Questions and answers on a minibinder for a bacterial 2'-5' RNA ligase

A tryptophan on a target helix gives this site its character: a broad aromatic surface that invites greasy partners. The target is 2'-5' RNA ligase from Mesorhizobium, and the binder is a three-helix miniprotein. Every structure and every binding effect here is a computational prediction; no experimental measurement was used.

Target sequence: MNELPTFNTAENGQTSFNWHERNRRRRTDRLFFCHLMEGTIADPVALQATAWRQELGLKGKIIANHISLVGLGDHGGLPDGLVELAHHIGSMIVAKPFDVSFDRLCAFGGGALVLRSSDGNPSLQEFWRNLTAVISDSPLKFFLTKSIEPHITLLRDKVGVPKIRERAINPISWTVRGFALVHSFIQEGRYDVPHHWPLTGQDDARPAM
Starting binder sequence: MKSNAENLKEIEEADAKFRAEMIEIIRSNPDLSEEEKKELEKEYAKPSKTFALKVYKKEQAEKAQ

Co-folded model of the target and the binder:
């Protein structure tokens, strides 16, 4: 079961003034761009997160399966135009694989225990800027935040996690080779992946050239 | 395999559909003031300066070369 990455600046102590935030009640469907972690990375991270949960006396289900990029809001049924536009946006991205590394365990807002990076994961930041530049040319620009703090949410515990002090960990590193559009069914605790894109550095949308 | 022109058309259709859907949601939102509704509807109603239009302009520039 995947917890929803309601990631925006709120988890970093910043508030988004997106009107969608005031309209989140009665919402069952979340859409977002993310990197889905493959099992060869996710499984060891989940095992380590389980050990940290026990060590720190925390509760909550282990998540540890993605890095959120851009939220596209919570909805009562996904608008067809939103999904179609997000699909086309993702299909226009041209980027090469890039390395990420996470070397800090810390508390974010909303009771989220996360992995983050002391250097901010500059290559992931660059990919995020590429993605947000494309989105900014579309009506989806109203979902954009000013910045991203790349992180992996391990679990949520609104009582225990706020008491956790940040610590260094042995770095967890790998090469990101794709990103996805994810539809999360908030009340059901499950998700679909309407589309996934490999990062190859080639523009698949230009066959005539 | 889709051409840039076919992609542009699909993107323009998705753009128009999304904008119409958002305007309807905005108009029916009880948590927004009438001033906020007017401002948001104005923003979503604007002719698109979308990546669809950007793709079309790029395609036209490539044909001119």
């Amino acid at each position: 079961m995947n917890e929803l990455p309601t990631f925006n600046t709120a988890e970093n102590g910043q508030t988004s003034f997106n009107w969608h935030e005031r309209n989140r009640r009665r919402r069952t469907d979340r859409l977002f761009f993310c990197h889905l972690m493959e099992g060869t990375i996710a499984d060891p991270v989940a095992l380590q997160a389980t050990a940290w949960r026990q060590e720190l006396g925390l509760k909550g289900k282990i998540i540890a399966n993605h890095i959120s990029l851009v939220g596209l809001g919570d909805h009562g049924g996904l608008p067809d135009g939103l999904v179609e536009l997000a699909h086309h946006i993702g299909s226009m991205i041209v980027a090469k694989p890039f390395d990420v590394s996470f070397d800090r365990l810390c508390a974010f807002g909303g009771g989220a225990l996360v992995l983050r990076s002391s250097d901010g994961n500059p290559s992931l930041q660059e990919f995020w800027r590429n993605l947000t530049a494309v989105i900014s040319d579309s009506p989806l620009k109203f979902f954009l935040t000013k910045s991203i703090e790349p992180h992996i949410t391990l679990l949520r515990d609104k009582v225990g996690v706020p008491k956790i002090r940040e610590r260094a960990i042995n770095p967890i590193s790998w090469t990101v080779r794709g990103f996805a559009l994810v539809h999360s069914f908030i009340q059901e605790g499950r998700y679909d992946v309407p589309h996934h894109w490999p990062l190859t550095g080639q523009d698949d949308a230009r066959p005539a050239m | 395999m889709k051409s840039n022109a076919e992609n542009l058309k699909e993107i323009e259709e998705a753009d128009a559909k999304f904008r119409a859907e958002m305007i309807e949601i905005i108009r029916s939102n009880p948590d927004l003031s009438e001033e906020e509704k007017k401002e948001l509807e104005k923003e979503y109603a604007k002719p698109s300066k979308t990546f669809a239009l950007k793709v079309y302009k790029k395609e036209q520039a490539e044909k001119a070369q």

That tryptophan is the target's W19. In the starting model, the binder's M22, I25 and I26 (helix 1), L32 (a loop) and L40 and Y44 (helix 2) all lie against it. Binder F18 sits among target G81, L82, L85, P139 and L140, while binder E36 and K54 form salt bridges with target R22 and D137. The starting binder is the first working design; a mutant replaces it only when predicted to bind better.

1. Q: Rate A14->N, in helix 1, as a modification to the binder's predicted binding.
A: Harmful, most likely, and by a large margin; the working design stays as it is. A14 rests against target E84 and L85. The mutant has no reliably modelled placement, so its new contacts are unknown. Asparagine is larger and more polar than alanine, which may suit the surface beside L85 poorly.

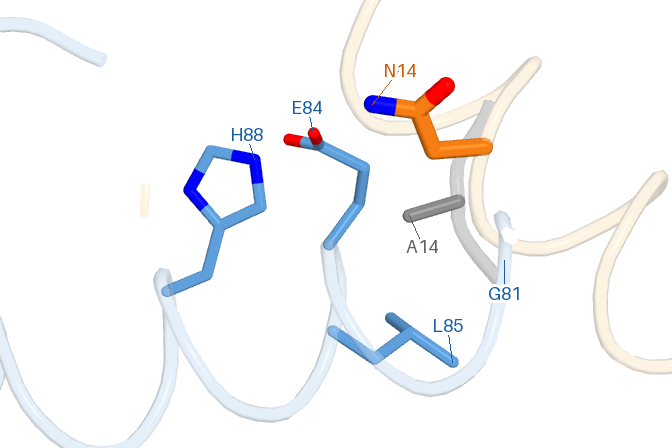
A14->N with target residues G81, E84, L85 and H88; the old side chain is gray, the new one orange and the target blue. Each close-up shows one of several predicted models, with close polar atoms joined by dashes; some don't hold up in repeat predictions, and the text doesn't count them.

2. Q: In a hypothetical where the working design acquires I11->H, in helix 1, which direction would predicted binding move?
A: Downward, most likely; the change is not kept. I11 lies against target H88. No dependable pose shows what H11 does instead. A plausible reason is that histidine gives up isoleucine's purely apolar surface next to H88.

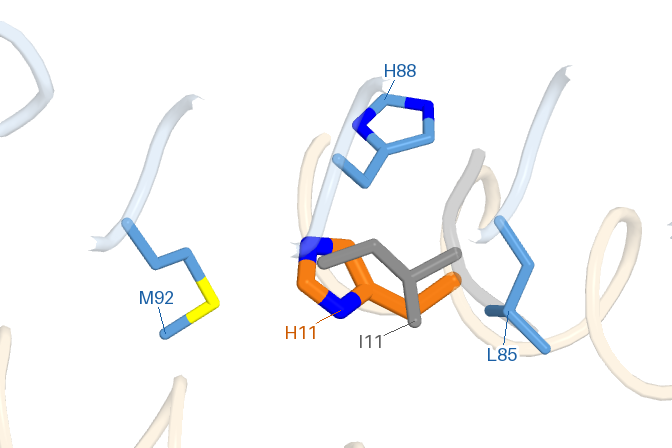
I11->H laid onto the earlier design's pose, with target residues L85, H88 and M92.

3. Q: Is the S28->N + L40->K + T50->K mutant a poorer predicted binder of the target than the working design?
A: Yes, a poorer binder by prediction, so the working design is unchanged. L40, in helix 2, rests on target W19; T50, in helix 3, only grazes D137; S28, in helix 1, has no lasting contact. The mutant's pose is too uncertain to read, and with three changes made together, none can be singled out.

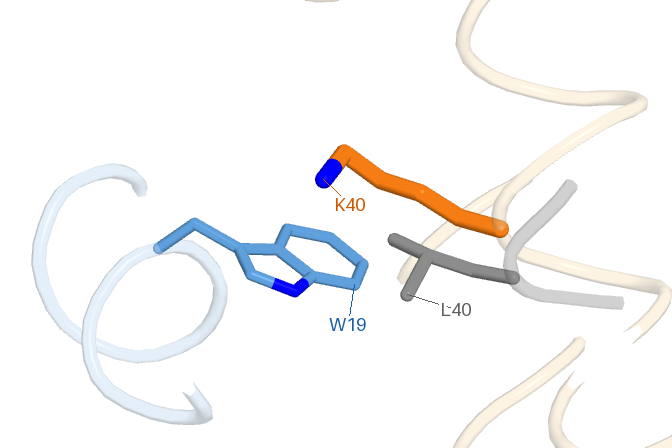
L40->K with target residue W19.

4. Q: I'm curious, and would appreciate your insight, about whether E21->S, in helix 1, leaves the target bound more firmly, by prediction, than the working design does.
A: Yes, much more firmly, as modelled, and S21 joins the working design. E21 touches target P79 and its side chain hydrogen-bonds to the backbone of D80 and G81, but its negative charge sits close to that of D80. S21 keeps P79 and a hydrogen bond to D80's backbone. Binder F18 also gains P79, F143 and a backbone-to-backbone hydrogen bond with D80, while K17 loses G81. Relief from the clash of like charges probably helps.

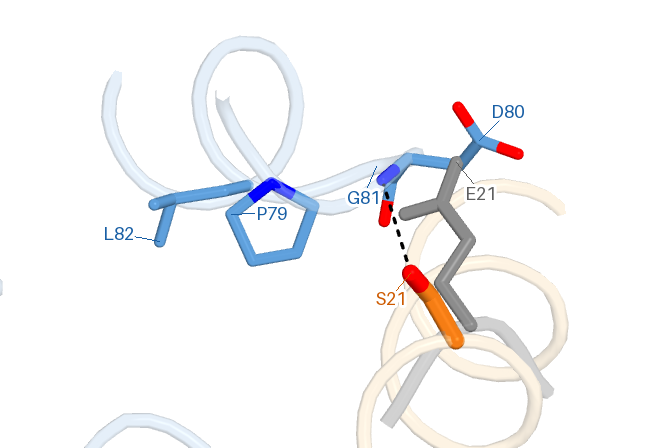
E21->S with target residues P79, D80, G81 and L82.

5. Q: Does S48->F, in the loop before helix 3, give this binder better predicted affinity for the target than the working design has?
A: No, about equal affinity is predicted, and S48 stays. Serine makes only light contact with target D137, S138 and P139. Phenylalanine lies firmly against all three and reaches K141 as well. The contacts alone do not explain why this larger surface brings no predicted gain.

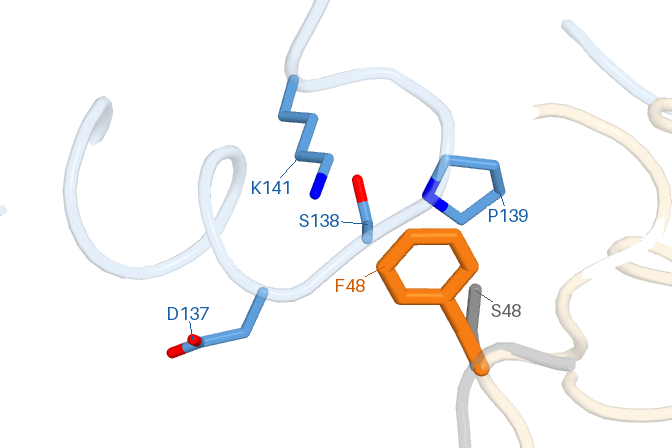
S48->F with target residues D137, S138, P139 and K141.

6. Q: Rate I11->V + E43->L, in helices 1 and 2, as a modification to the working design's predicted binding.
A: Beneficial, most likely, and both changes are carried forward. V11 still rests on target H88, and L43 still covers F142, as E43 does. Binder N7 and E10 gain contact with H88, while F51 loses H88 and K58 loses a hydrogen bond to the backbone of M92. An apolar leucine may suit aromatic F142 better than a charged glutamate, but the pair is not separated.

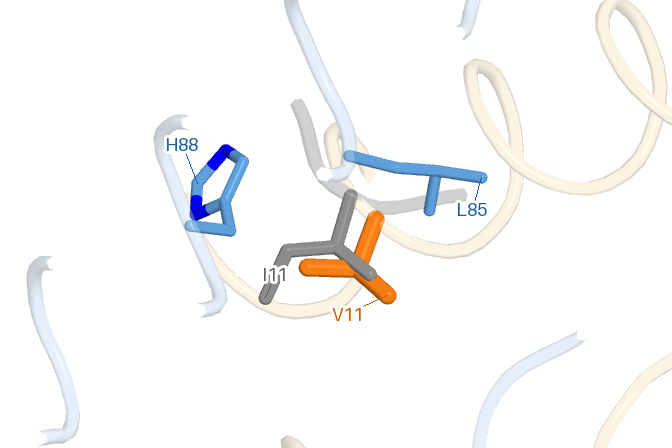
I11->V with target residues L85 and H88.

7. Q: In a hypothetical where the working design acquires A14->Y + L32->F + L43->V, which direction would predicted binding move?
A: Far downward, most likely; none of the three is kept. Y14 still meets target E84 and L85, V43 still meets F142, and F32 newly covers W19 and R22, where L32 has no steady partner. Binder K58 also gains M92. Yet N7 and E10 lose H88, including E10's hydrogen bond. Tyrosine's bulk at 14 may be disruptive, though the changes are not tested apart here.

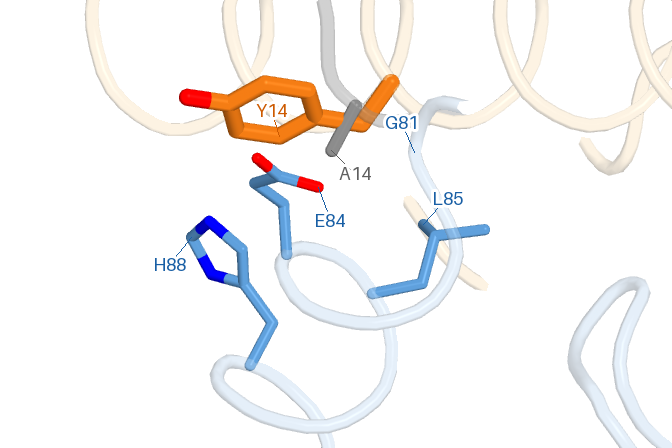
A14->Y with target residues G81, E84, L85 and H88.

8. Q: Is the F18->V + F51->P mutant, altered in helices 1 and 3, a poorer predicted binder than the working design?
A: Yes, a far poorer binder by prediction, and both phenylalanines stay. V18 keeps target G81, L85 and P139 but loses P79, L82, L140, F143 and the backbone hydrogen bond with D80. F51 covers I89, M92, D137 and S138; P51 merely brushes D137. Binder N7 loses H88 and S21 loses its packing against D80. New contacts from K17 to G81 and E84, and from I25 to W19, do not make up for this. Both replacements are smaller and lack an aromatic ring, a likely cause, but their shares are unknown.

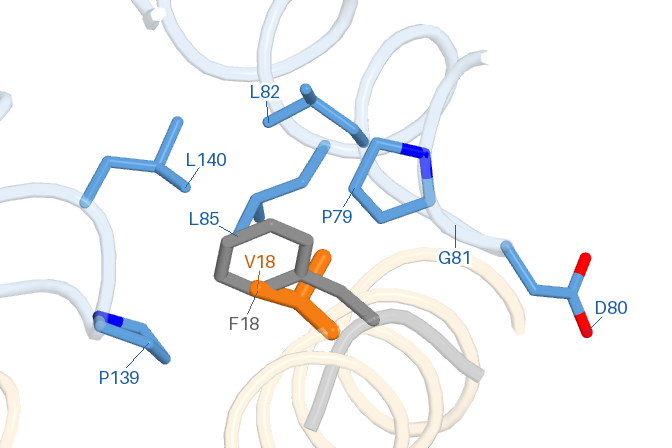
F18->V with target residues P79, D80, G81, L82, L85, P139 and L140.

9. Q: I'm curious, and would appreciate your insight, about whether T50->K, at the start of helix 3, leaves the target bound more firmly, by prediction, than the working design does.
A: No, just as firmly, by prediction, so T50 remains. T50 has no steady partner, whereas K50 forms a salt bridge with target D137. The whole pose shifts: binder I25 gains W19, and K54 and K58 gain M92, but E10 loses H88 and F51 loses D137. The opposite charges suit each other, and the losses elsewhere may cancel that benefit.

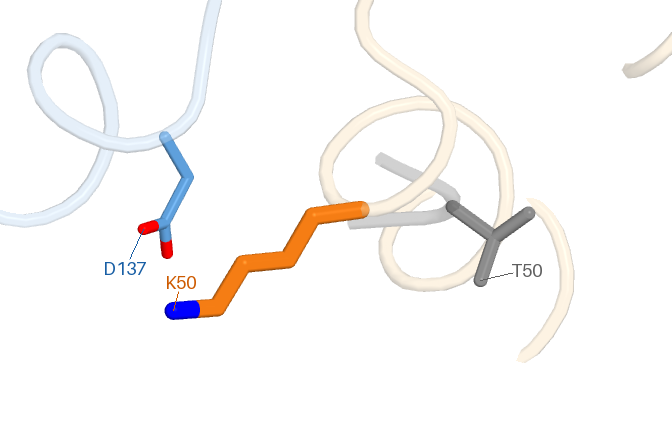
T50->K with target residue D137.

10. Q: Does L40->K, in helix 2, give this binder better predicted affinity for the target than the working design has?
A: No, about equal affinity is predicted, and L40 stays. Leucine rests on target F7 and W19; lysine has no steady partner. Losing an apolar contact without a predicted penalty suggests that this one adds little here, perhaps because other binder side chains also cover W19.

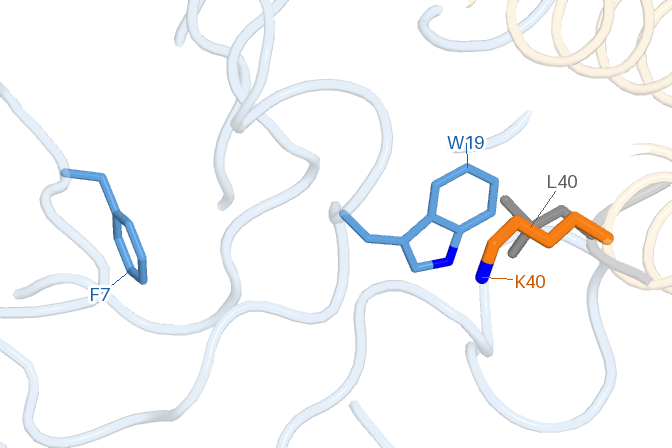
L40->K with target residues F7 and W19.

11. Q: Rate A14->V + F18->Y, both in helix 1, as a modification to the working design's predicted binding.
A: Harmful, most likely, and neither change is kept. V14 holds on to target E84 and L85. Y18 keeps most of F18's neighbors but loses F143 and the backbone hydrogen bond with D80. Binder N7 and E10 lose H88, despite gains by K17 at E84, I25 at W19 and F51 at L85. Tyrosine's polar hydroxyl may fit poorly in this largely apolar pocket, though this pair cannot prove it.

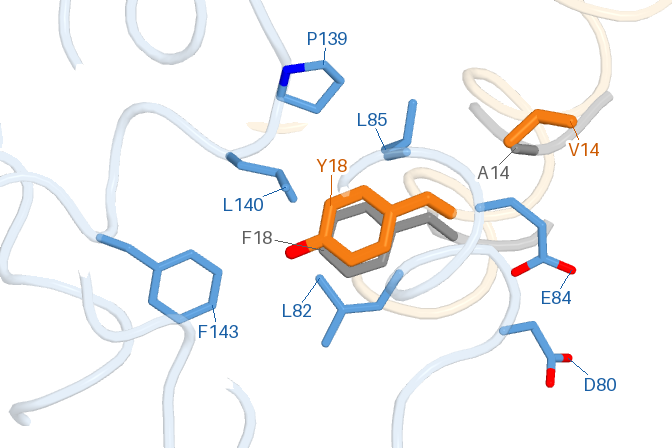
F18->Y + A14->V with target residues D80, L82, E84, L85, P139, L140 and F143.

12. Q: In a hypothetical where the working design acquires N7->I + S28->N + K49->P, which direction would predicted binding move?
A: Probably nowhere; the prediction stays flat, and the working design is unchanged. N7, in helix 1, rests on target H88, but I7 hardly reaches it. Binder E10 also loses H88, and A14 loses E84. Position 28 in helix 1 and position 49 in the loop have no steady partner before or after. The contacts do not explain why these losses carry no predicted cost.

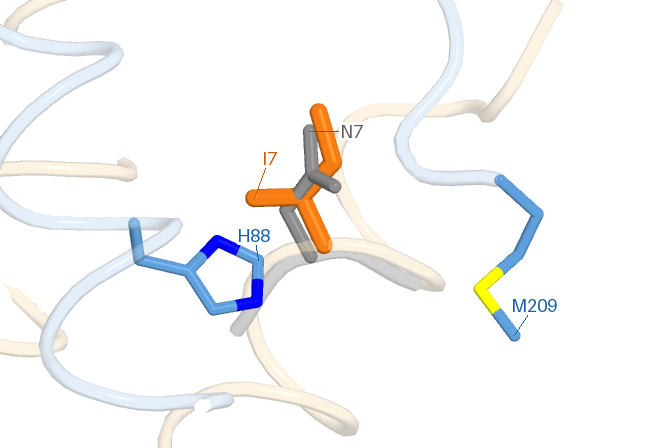
N7->I with target residues H88 and M209.

13. Q: Is the F18->Y mutant, changed only at that helix 1 position, a poorer predicted binder than the working design?
A: Yes, a far poorer binder by prediction, and F18 stays. F18 fills a pocket of target P79, G81, L82, L85, P139, L140 and F143, with its backbone hydrogen-bonded to D80's. No trustworthy pose shows where Y18 goes. The added hydroxyl, polar among mostly apolar neighbors, is a reasonable suspect, and here no other change shares the blame.

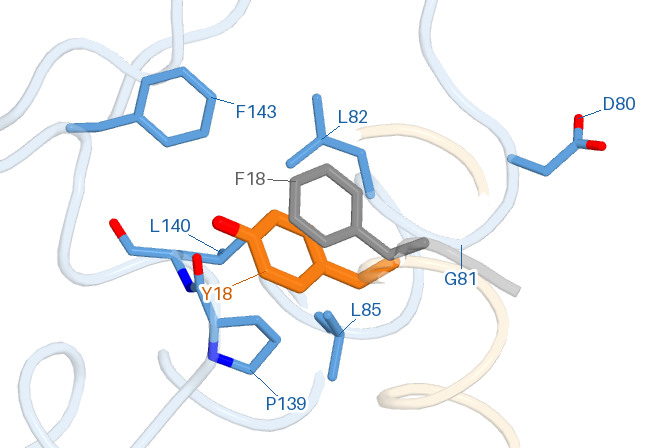
F18->Y laid onto the earlier design's pose, with target residues D80, G81, L82, L85, P139, L140 and F143.

14. Q: I'm curious, and would appreciate your insight, about whether F18->L, in helix 1, leaves the target bound more firmly, by prediction, than the working design does.
A: No, less firmly, as modelled, and F18 stays again. L18 keeps the backbone hydrogen bond with target D80 and its contacts with G81, L82, L85 and P139, but loses P79, L140 and F143. Gains by binder N29 at N23 and F51 at L85 do not compensate. Leucine is apolar but smaller and not aromatic, so it probably fills the pocket less well.

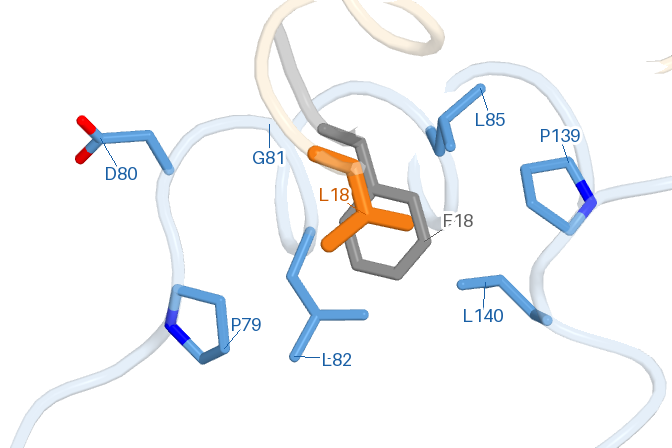
F18->L with target residues P79, D80, G81, L82, L85, P139 and L140.

15. Q: Does S48->F + Q60->E + K63->E, in the loop and helix 3, give this binder better predicted affinity for the target than the working design has?
A: Yes, better affinity is predicted, and all three changes are adopted. S48 touches target S138; F48 covers D137, S138, P139 and K141. Positions 60 and 63 have no steady partner before or after. Binder F51 gains V134, and Y56 gains packing and a hydrogen bond at H88, while E10 loses its packing there and A14 loses E84. Since S48->F alone is predicted flat in an earlier working design, the credit cannot be assigned to any one change.

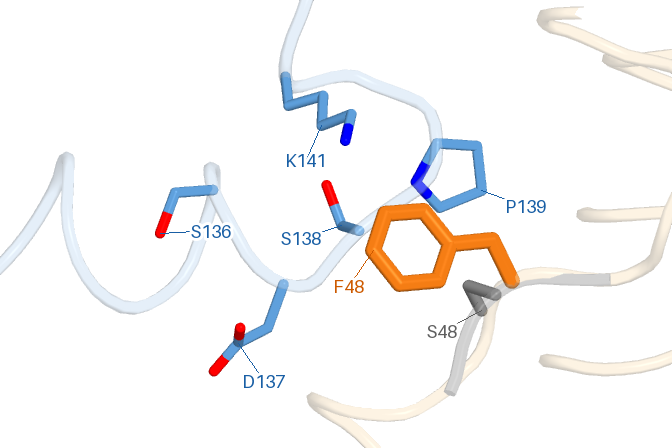
S48->F with target residues S136, D137, S138, P139 and K141.

The overall best is this last mutant, which carries I11->V, E21->S, E43->L, S48->F, Q60->E and K63->E. It is predicted to bind far better than the starting binder, with a confidently modelled interface.

Final binder sequence: MKSNAENLKEVEEADAKFRASMIEIIRSNPDLSEEEKKELEKLYAKPFKTFALKVYKKEEAEEAQ

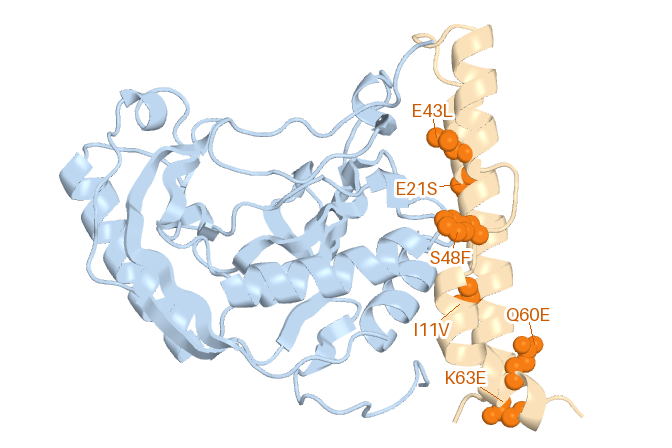
The whole final complex, with the target pale blue, the binder pale orange and the side chains that differ from the start as orange spheres.

What does this target want from a binder? The predictions favor a phenylalanine at position 18, filling the pocket between target P79, L85, L140 and F143: tyrosine and leucine each score worse alone, and valine fares badly alongside F51->P. Position 21 favors a small, uncharged polar residue that can hydrogen-bond to D80's backbone; avoid an acid beside D80. Position 14 favors alanine: asparagine alone is predicted to be harmful, while valine and tyrosine appear only in losing combinations. Position 11 favors an apolar side chain against H88, with isoleucine or valine preferred to histidine. Leucine at 43, facing F142, and phenylalanine at 48, near D137 and P139, belong to winning combinations, so their own value is less certain. F51 makes broad contact in helix 3, but its only tested replacement, proline, comes with F18->V. Positions 40 and 50 each tolerate lysine alone, so they look like freer places for change. The salt bridges from binder E36 to R22 and K54 to D137 persist in the final model, and opposite charges make them sensible to keep, though neither is tested by mutation.